User: The target is an RNA 2',3'-cyclic phosphodiesterase from Commensalibacter, possibly a single domain of it: MRLFIGIDFPDYVTRHLSQLRGSLTYVRWYDPRTYHLTLNFIGEINDYDLLNDLDLTLEKISPPSFNLTIDKVNLFQTASNTQILWAGIQPSESLVHLRKKVEQILRQLEIKTQKQKFVPHITLGKGSCLPQEHIKQWLNHYNLLKIPDIEITHFSLFSSYPGKEQPNYIIEKNYPLSFQT

The starting design is a 63-residue minibinder: MSDKEKFEIAIKALEKMVEEMKKEGFTQNEMWDIFDEGIDKLEPYLTEEQIKNLYILHYVLIQ

This is the structural model for those sequences.
Amino acid sequence: MRLFIGIDFPDYVTRHLSQLRGSLTYVRWYDPRTYHLTLNFIGEINDYDLLNDLDLTLEKISPPSFNLTIDKVNLFQTASNTQILWAGIQPSESLVHLRKKVEQILRQLEIKTQKQKFVPHITLGKGSCLPQEHIKQWLNHYNLLKIPDIEITHFSLFSSYPGKEQPNYIIEKNYPLSFQT
Amino acid sequence: MSDKEKFEIAIKALEKMVEEMKKEGFTQNEMWDIFDEGIDKLEPYLTEEQIKNLYILHYVLIQ
Repeated sequence: MRLFIGIDFPDYVTRHLSQLRGSLTYVRWYDPRTYHLTLNFIGEINDYDLLNDLDLTLEKISPPSFNLTIDKVNLFQTASNTQILWAGIQPSESLVHLRKKVEQILRQLEIKTQKQKFVPHITLGKGSCLPQEHIKQWLNHYNLLKIPDIEITHFSLFSSYPGKEQPNYIIEKNYPLSFQT
Repeated sequence: MSDKEKFEIAIKALEKMVEEMKKEGFTQNEMWDIFDEGIDKLEPYLTEEQIKNLYILHYVLIQ
């Protein structure tokens, strides 16, 4: 089972992000229900005892809930004439703290943690041979995207599988965060 | 060679490497290990922003 820890978003956020689609053709837009922010990559785990230990230890952490802001759209042009479209996340100390808590659990369970810089982002889709003028128009129109004050009340264990147009993602379990009072 | 030209070469190399490793049946953990070693060699020659973009690209490619 190929696993990662991430955060999915409320429907109003995914609906807002789905509105970005209307001005750009030749993009394989990911299903808005699959939009997520990855916290920690885990990799392949098939040992049921390890999966159970992971679940039990993830249940024990409950840092406070916090807010995120989605800020700007971005596009990478690849050498193979593919474009990767993504939305950015404003820096958040609470998000970094949550990631570090999860990373500590992975190390306690002797699950290999990678030398991975944390670059929070939401993959929106992949383009193929996008015209440069359409790219410019899309970036100019949506470069000021801002979805503020998104309340994050849980994090999730995801599994992923290869798919035709995008990877298939399944939320295996949600882990609630604590209420801030 | 400019930082932009080095970055474009790094993108091309990363895409080719991931394509070949997937064809050869490498696991995602193995592909991350190779990427981490490669990124250490590139850090002196690229900006912090360019390095972050390579992390995002690698994450997307290995899916």

How does it sit?

Expert: Its first helix lies against the target's T78, A79 and S80. The second runs past the target's F41 and the polar stretch from K112 to Q116. The third meets strand residues including the target's T38, F76, W86 and H121. All structures and binding effects here are computed predictions, not experimental measurements.

User: What does D33Q/Y59F do to the binder?

Expert: D33 forms a salt bridge with the target's K112, while Y59 lies against the target's T38 and H121 and hydrogen bonds to T38. Predicted binding is essentially unchanged, so the starting design remains the parent, the design each mutant is built on and compared with. Q33 hydrogen bonds to K112 and F59 keeps the ring packing, suggesting that neither the charge nor the hydroxyl is essential.

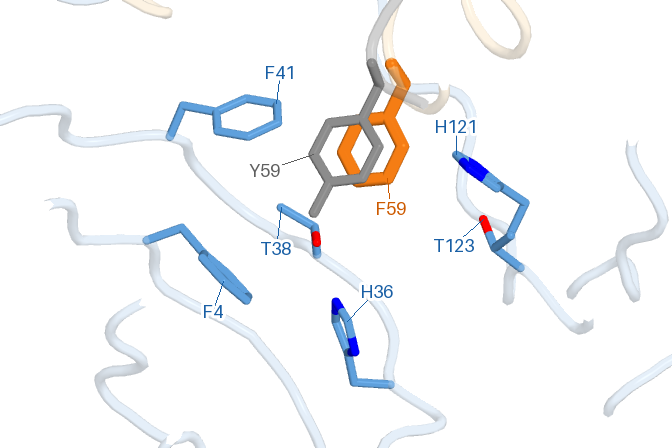
Y59F near the target's T38, F41 and H121, with the old side chain gray, the new one orange and target residues blue. In every panel, a dashed line is a polar contact in that particular model; only those that persist from model to model count as bonds in the text.

User: And I11M/I56Y?

Expert: I11 touches the target's T78, and I56 nestles against its W86, V119 and H121. The mutant is predicted to bind more weakly and is dropped. It has no reliable placement on the target. Tyrosine may be too bulky at 56, but the methionine could also be responsible.

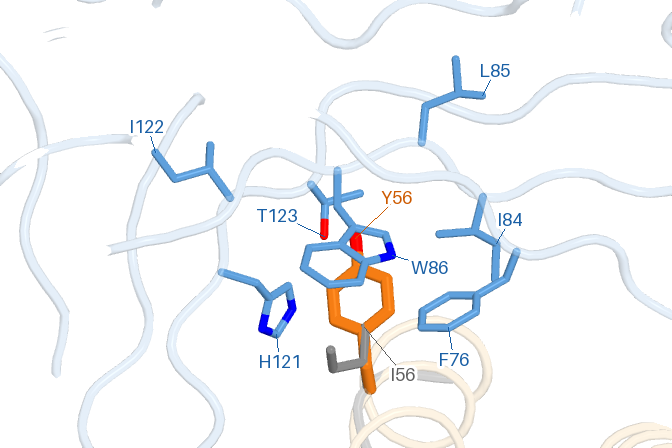
I56Y overlaid on the parent's pose, near the target's F76, W86 and H121.

User: What about Q28K/D36R/V60Q?

Expert: Q28 rests on the target's R2 and F41, D36 hydrogen bonds to its K115 backbone, and V60 touches its I84 and K126. The predicted effect is neutral, and the parent stays. The binder sits differently, however: K28 meets the target's F41 and Q114, R36 approaches the like-charged R2, and Q60 has no lasting contact. This says little about how these side chains suit the original pose.

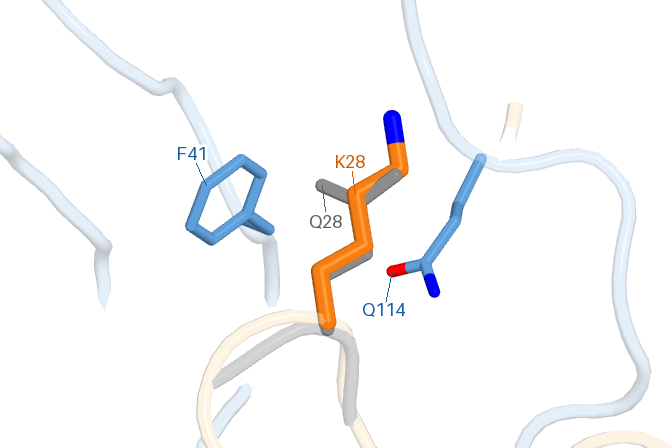
Q28K by the target's F41 and Q114, with the parent superimposed on the mutant.

User: How does Q28E/N29W/I56Y fare?

Expert: Besides Q28 and I56, this changes N29, which only grazes the target's F41 to E44 and Q114. The result is a predicted loss, so the parent is retained. The mutant's position is uncertain. A second loss involving I56Y adds suspicion of that tyrosine without isolating it.

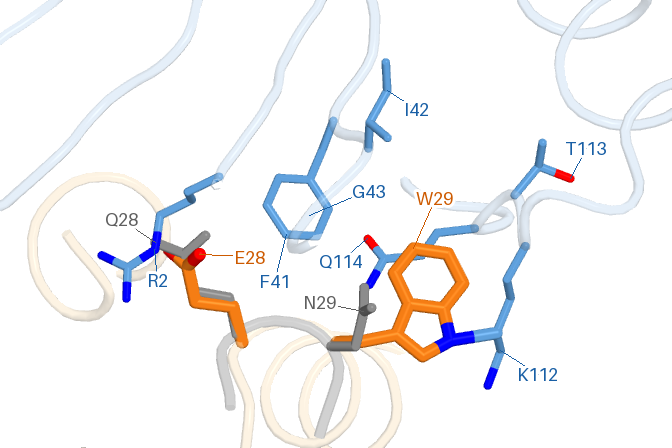
N29W and Q28E near the target's R2, F41 and Q114.

User: What happens with I62V?

Expert: I62, late in the third helix, makes no consistent contact with the target. Predicted binding hardly moves, and the mutation is not kept. V62 is equally uninvolved, which probably explains why removing a methyl group matters so little.

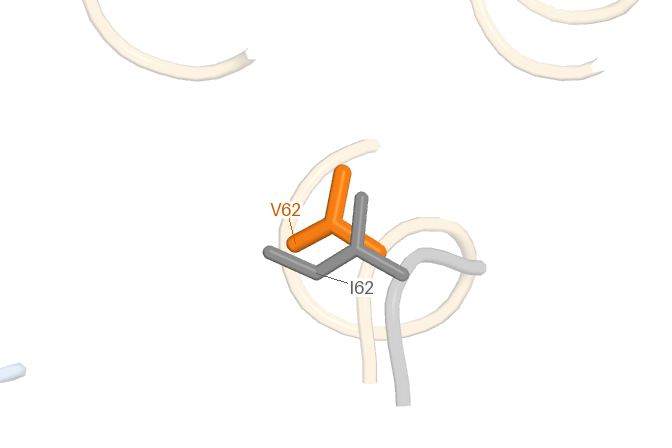
I62V, with no target residue near enough to draw.

User: And N29R/N53K?

Expert: N29 skims the target around F41, and N53, in the third helix, leans on the target's F76. This mutant is predicted to bind more tightly and becomes the parent. R29 lies along the target's K112 and hydrogen bonds to the backbone of both I42 and K112, while K53 still touches F76. Arginine's length and multiple donors plausibly let it reach carbonyls that asparagine cannot, though either mutation could contribute.

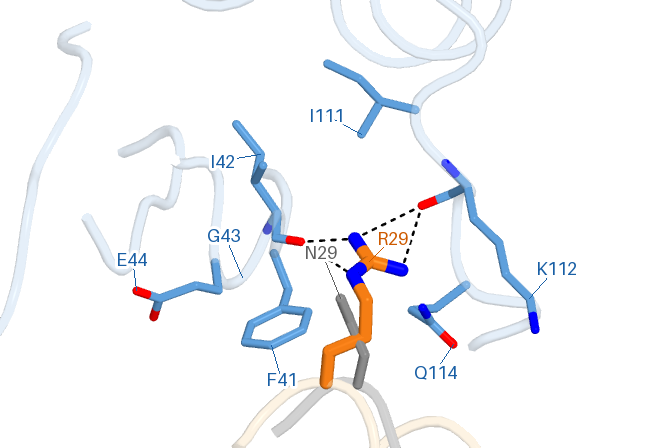
N29R beside the target's F41, I42 and K112.

User: What does I56N/Q63Y do?

Expert: I56 sits against the target's W86, V119 and H121, and the C-terminal Q63 touches its P167. The predicted loss is large, and the pair is discarded. No dependable pose emerges. Asparagine would put a polar amide on a largely nonpolar patch, a likely cost, but the tyrosine's share is unknown.

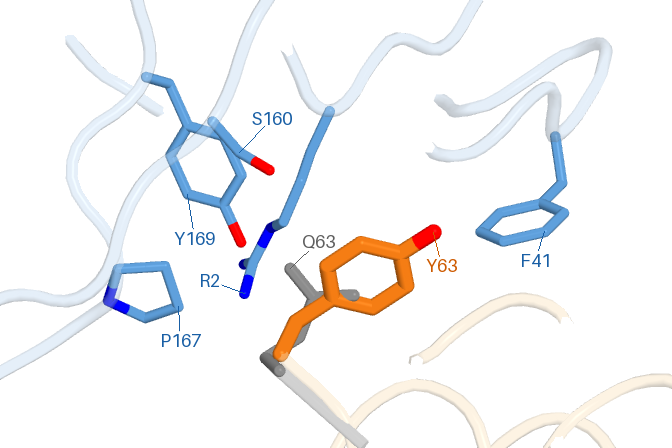
Q63Y overlaid on the parent's pose, near the target's R2, P167 and Y169.

User: How about R29K/V60I?

Expert: R29 bonds to the target's backbone at I42 and K112, and V60 touches the target's I84. The predicted effect is negative, so the parent stands. With the binding mode unresolved, the cause is conjecture: lysine keeps the charge but may not bridge both backbone sites, or isoleucine may crowd position 60.

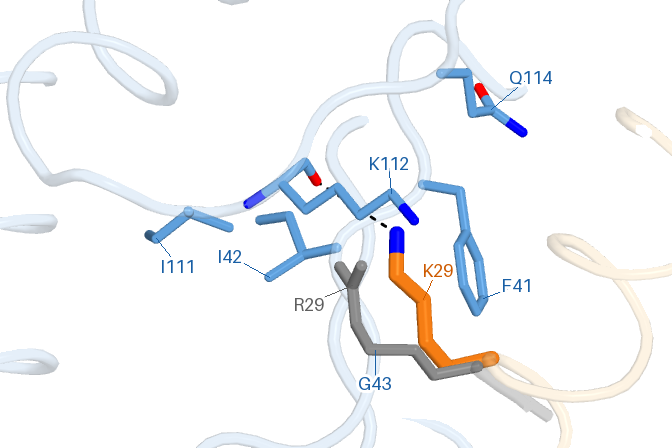
R29K near the target's I42, K112 and Q114.

User: And D40Q/V60L?

Expert: D40, in the second helix, forms a salt bridge with the target's K115, and V60 rests on its I84. Weaker binding is predicted, and neither mutation is carried forward. The mutant cannot be placed with confidence. Losing the charge pair could account for it, as could the extra bulk at 60.

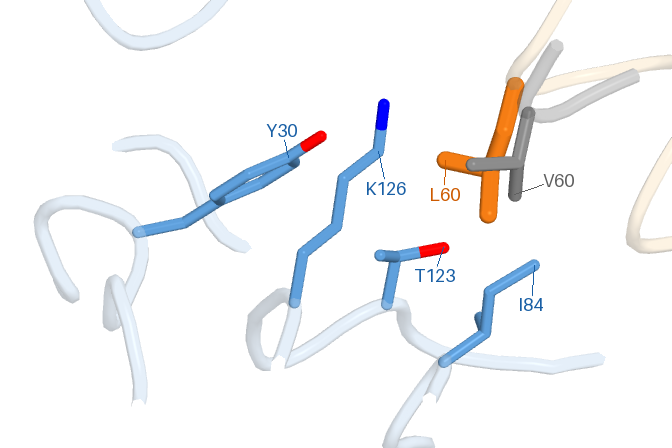
V60L among the target's Y30, I84, T123 and K126.

User: What comes of R29Y/W32H?

Expert: R29 supplies its backbone hydrogen bonds, while W32 spreads over the target's F41, Q114 and Q116. This brings a large predicted loss and leaves the parent in place. The pose is unreliable, but tyrosine presumably cannot reproduce arginine's bonding, and histidine offers F41 a smaller, more polar ring.

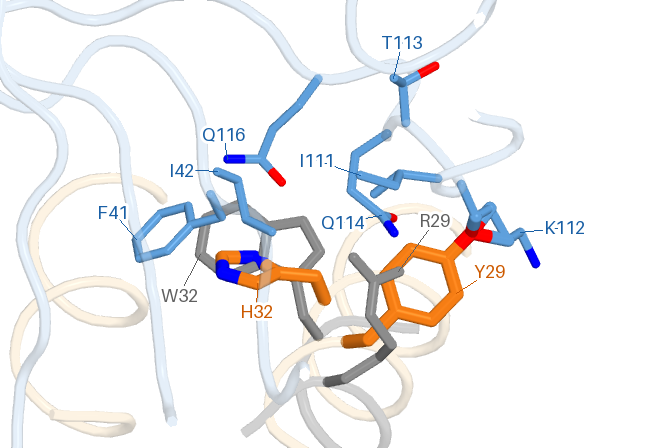
R29Y and W32H near the target's F41, K112 and Q116.

User: What about E43L/Y55R/I56V?

Expert: E43 just brushes the target's K117, Y55 lies along its Q116 and K117, and I56 covers the patch at W86. The mutant is predicted to bind much more weakly and is set aside. It settles into no convincing pose. Arginine beside the target's lysine may be repelled, and valine may underfill the patch, but the mutations cannot be separated.

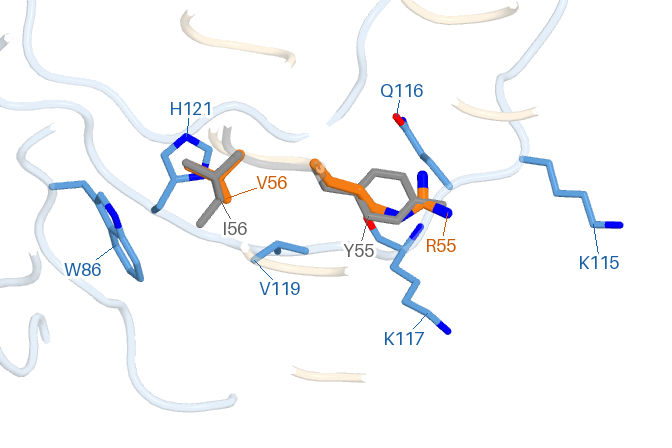
Y55R and I56V overlaid on the parent's pose, by the target's W86, K117 and V119.

User: And D36R/V60I/Q63Y?

Expert: D36 contacts the target's Q114 and K115, hydrogen bonding to the latter's backbone. V60 touches the target's I84, and Q63 its P167. The predicted effect is strongly negative, so the parent is unchanged. No trustworthy structure shows why. Arginine could be unwelcome in this lysine-rich region, although an earlier mutant tolerated it in another pose, and both other mutations have already appeared in predicted losses.

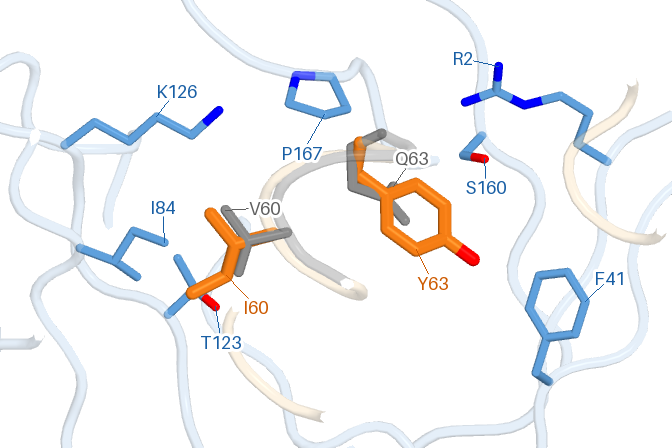
Q63Y and V60I overlaid on the parent's pose, near the target's I84, K126 and P167.

User: How does E15R/R29W/K53A do?

Expert: E15, in the first helix, hydrogen bonds to the target's T78 and S80 and to the backbone of A79 and S80. R29 holds the target's I42 and K112 backbone, and K53 touches its F76. A large loss is predicted, and the mutant is dropped. Its placement is unclear. Arginine cannot accept hydrogen bonds as glutamate does, and the other mutations remove side chains that make contacts, so several costs may combine.

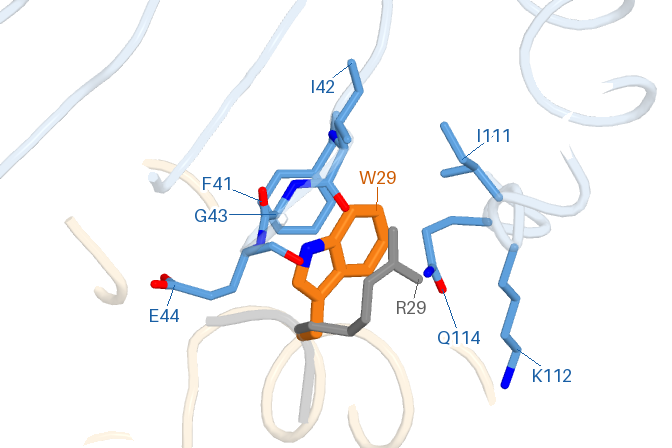
R29W overlaid on the parent's pose, near the target's F41, I42 and K112.

User: What does Q63M do?

Expert: Q63 ends the chain against the target's P167. The predicted gain is large, making this mutant the parent. M63 reaches the target's F4, T38 and F41, where a flexible, nonpolar side chain probably suits the aromatic rings better than an amide. The binder's Y55 also picks up the target's V119, and Y59 its H121. The binder loses hydrogen bonds from E15 to S80 and from Q28 to R2, so the added packing seems to outweigh them.

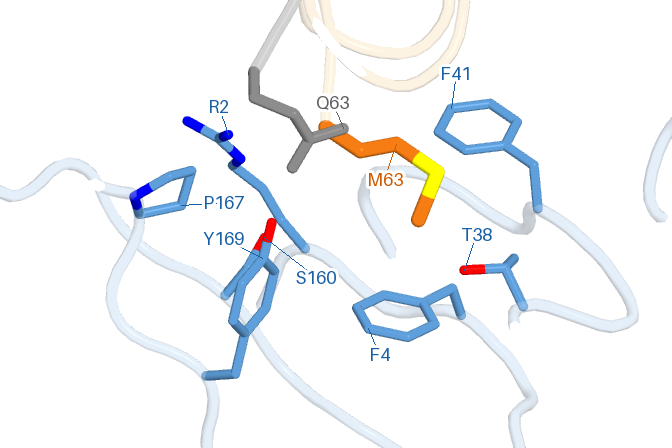
Q63M among the target's F4, T38, F41 and P167.

User: And D36T?

Expert: In this parent, D36 only skirts the target's Q114, K115 and Q116. No appreciable change in binding is predicted, so the parent stays. T36 touches and hydrogen bonds to Q114, as does the binder's D33, and W32 gains contact with the target's Q116. Such polar contacts may largely replace bonds to water, yielding little net benefit.

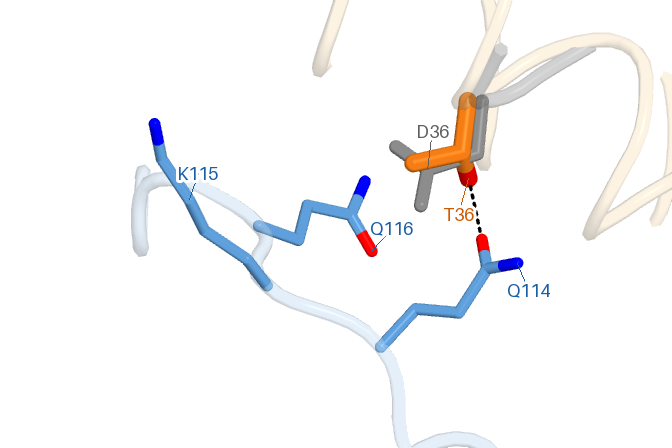
D36T beside the target's Q114, K115 and Q116.

User: What about D33E/K52A?

Expert: D33 forms its salt bridge with the target's K112, and K52 lies against its V119. The mutant is predicted to bind far more weakly and is not kept. Yet E33 preserves the bridge and A52 still touches V119. The binder's Q28 and R29 lose backbone hydrogen bonds to the target's E44, and R29 leaves F41, but E15, W32 and Y55 gain contacts. These shifts do not clearly explain so large a drop.

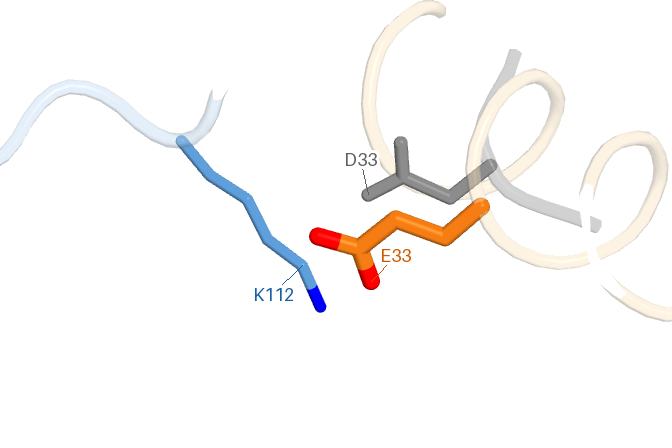
D33E beside the target's K112.

User: And D36T/L42F/H58Q?

Expert: D36 grazes the target's Q114 to Q116, L42 has no regular target contact, and H58 hydrogen bonds to the target's Q116. The predicted effect is positive, and this becomes the parent. T36 touches and hydrogen bonds to both Q114 and Q116, Q58 keeps the bond to Q116, and F42 remains off the interface. The binder's W32 also bonds to Q116, and E15 regains the target's S80 backbone. Since D36T alone is neutral, the gain probably depends on one or both companions, perhaps through a better-arranged polar network or packing within the binder.

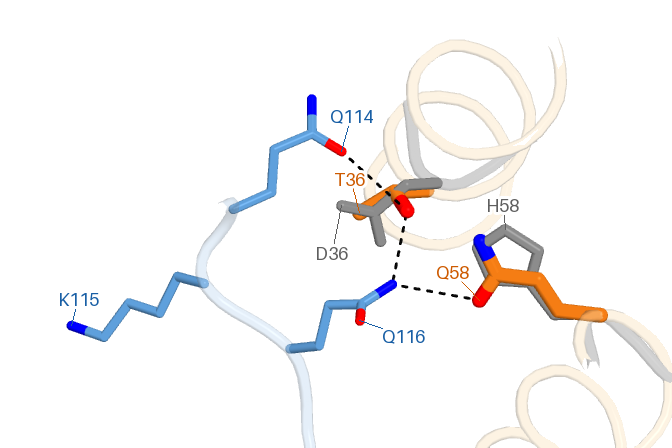
D36T and H58Q near the target's Q114, K115 and Q116.

User: Which design comes out best, and what does this target want?

Expert: The best carries N29R/D36T/L42F/N53K/H58Q/Q63M, with a confidently modelled interface and a large predicted gain over the start: MSDKEKFEIAIKALEKMVEEMKKEGFTQREMWDIFTEGIDKFEPYLTEEQIKKLYILQYVLIM

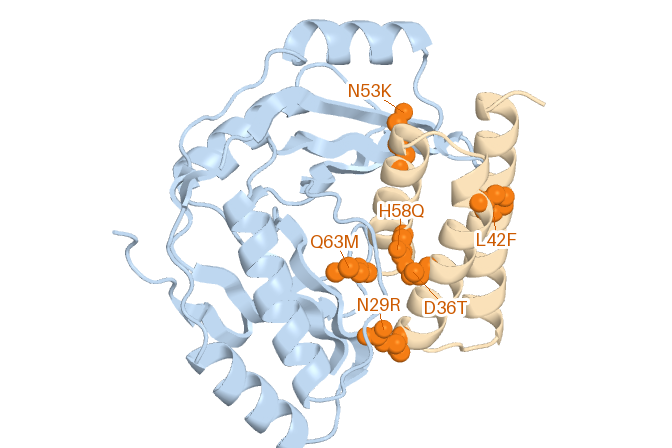
The final complex, with the target pale blue, the binder pale orange and side chains that differ from the start as orange spheres.

The predictions favor nonpolar packing on the target's strands, flanked by hydrogen bonds. The clearest preference is methionine at binder position 63, against the target's F4, T38 and F41. Alongside it, they favor keeping I56 on the target's W86 patch, V60 on its I84, W32 on its F41, Y55 along its Q116 to V119, and an aromatic ring at 59.

Among polar positions, they favor arginine at 29 for the target's I42 and K112 backbone, and retaining E15 for its T78 to S80. Threonine at 36 and glutamine at 58 suit the target's Q114 and Q116, at least together with F42. The binder's K53 rests on the target's F76, and D33 pairs with its K112, though glutamine appears tolerable at 33.

They argue against replacing I56 or R29, enlarging V60 to isoleucine or leucine, putting tyrosine at 63, and combining D33E with K52A. Each of these warnings rests on mutants with several mutations, so it is less certain than the predicted preference for M63.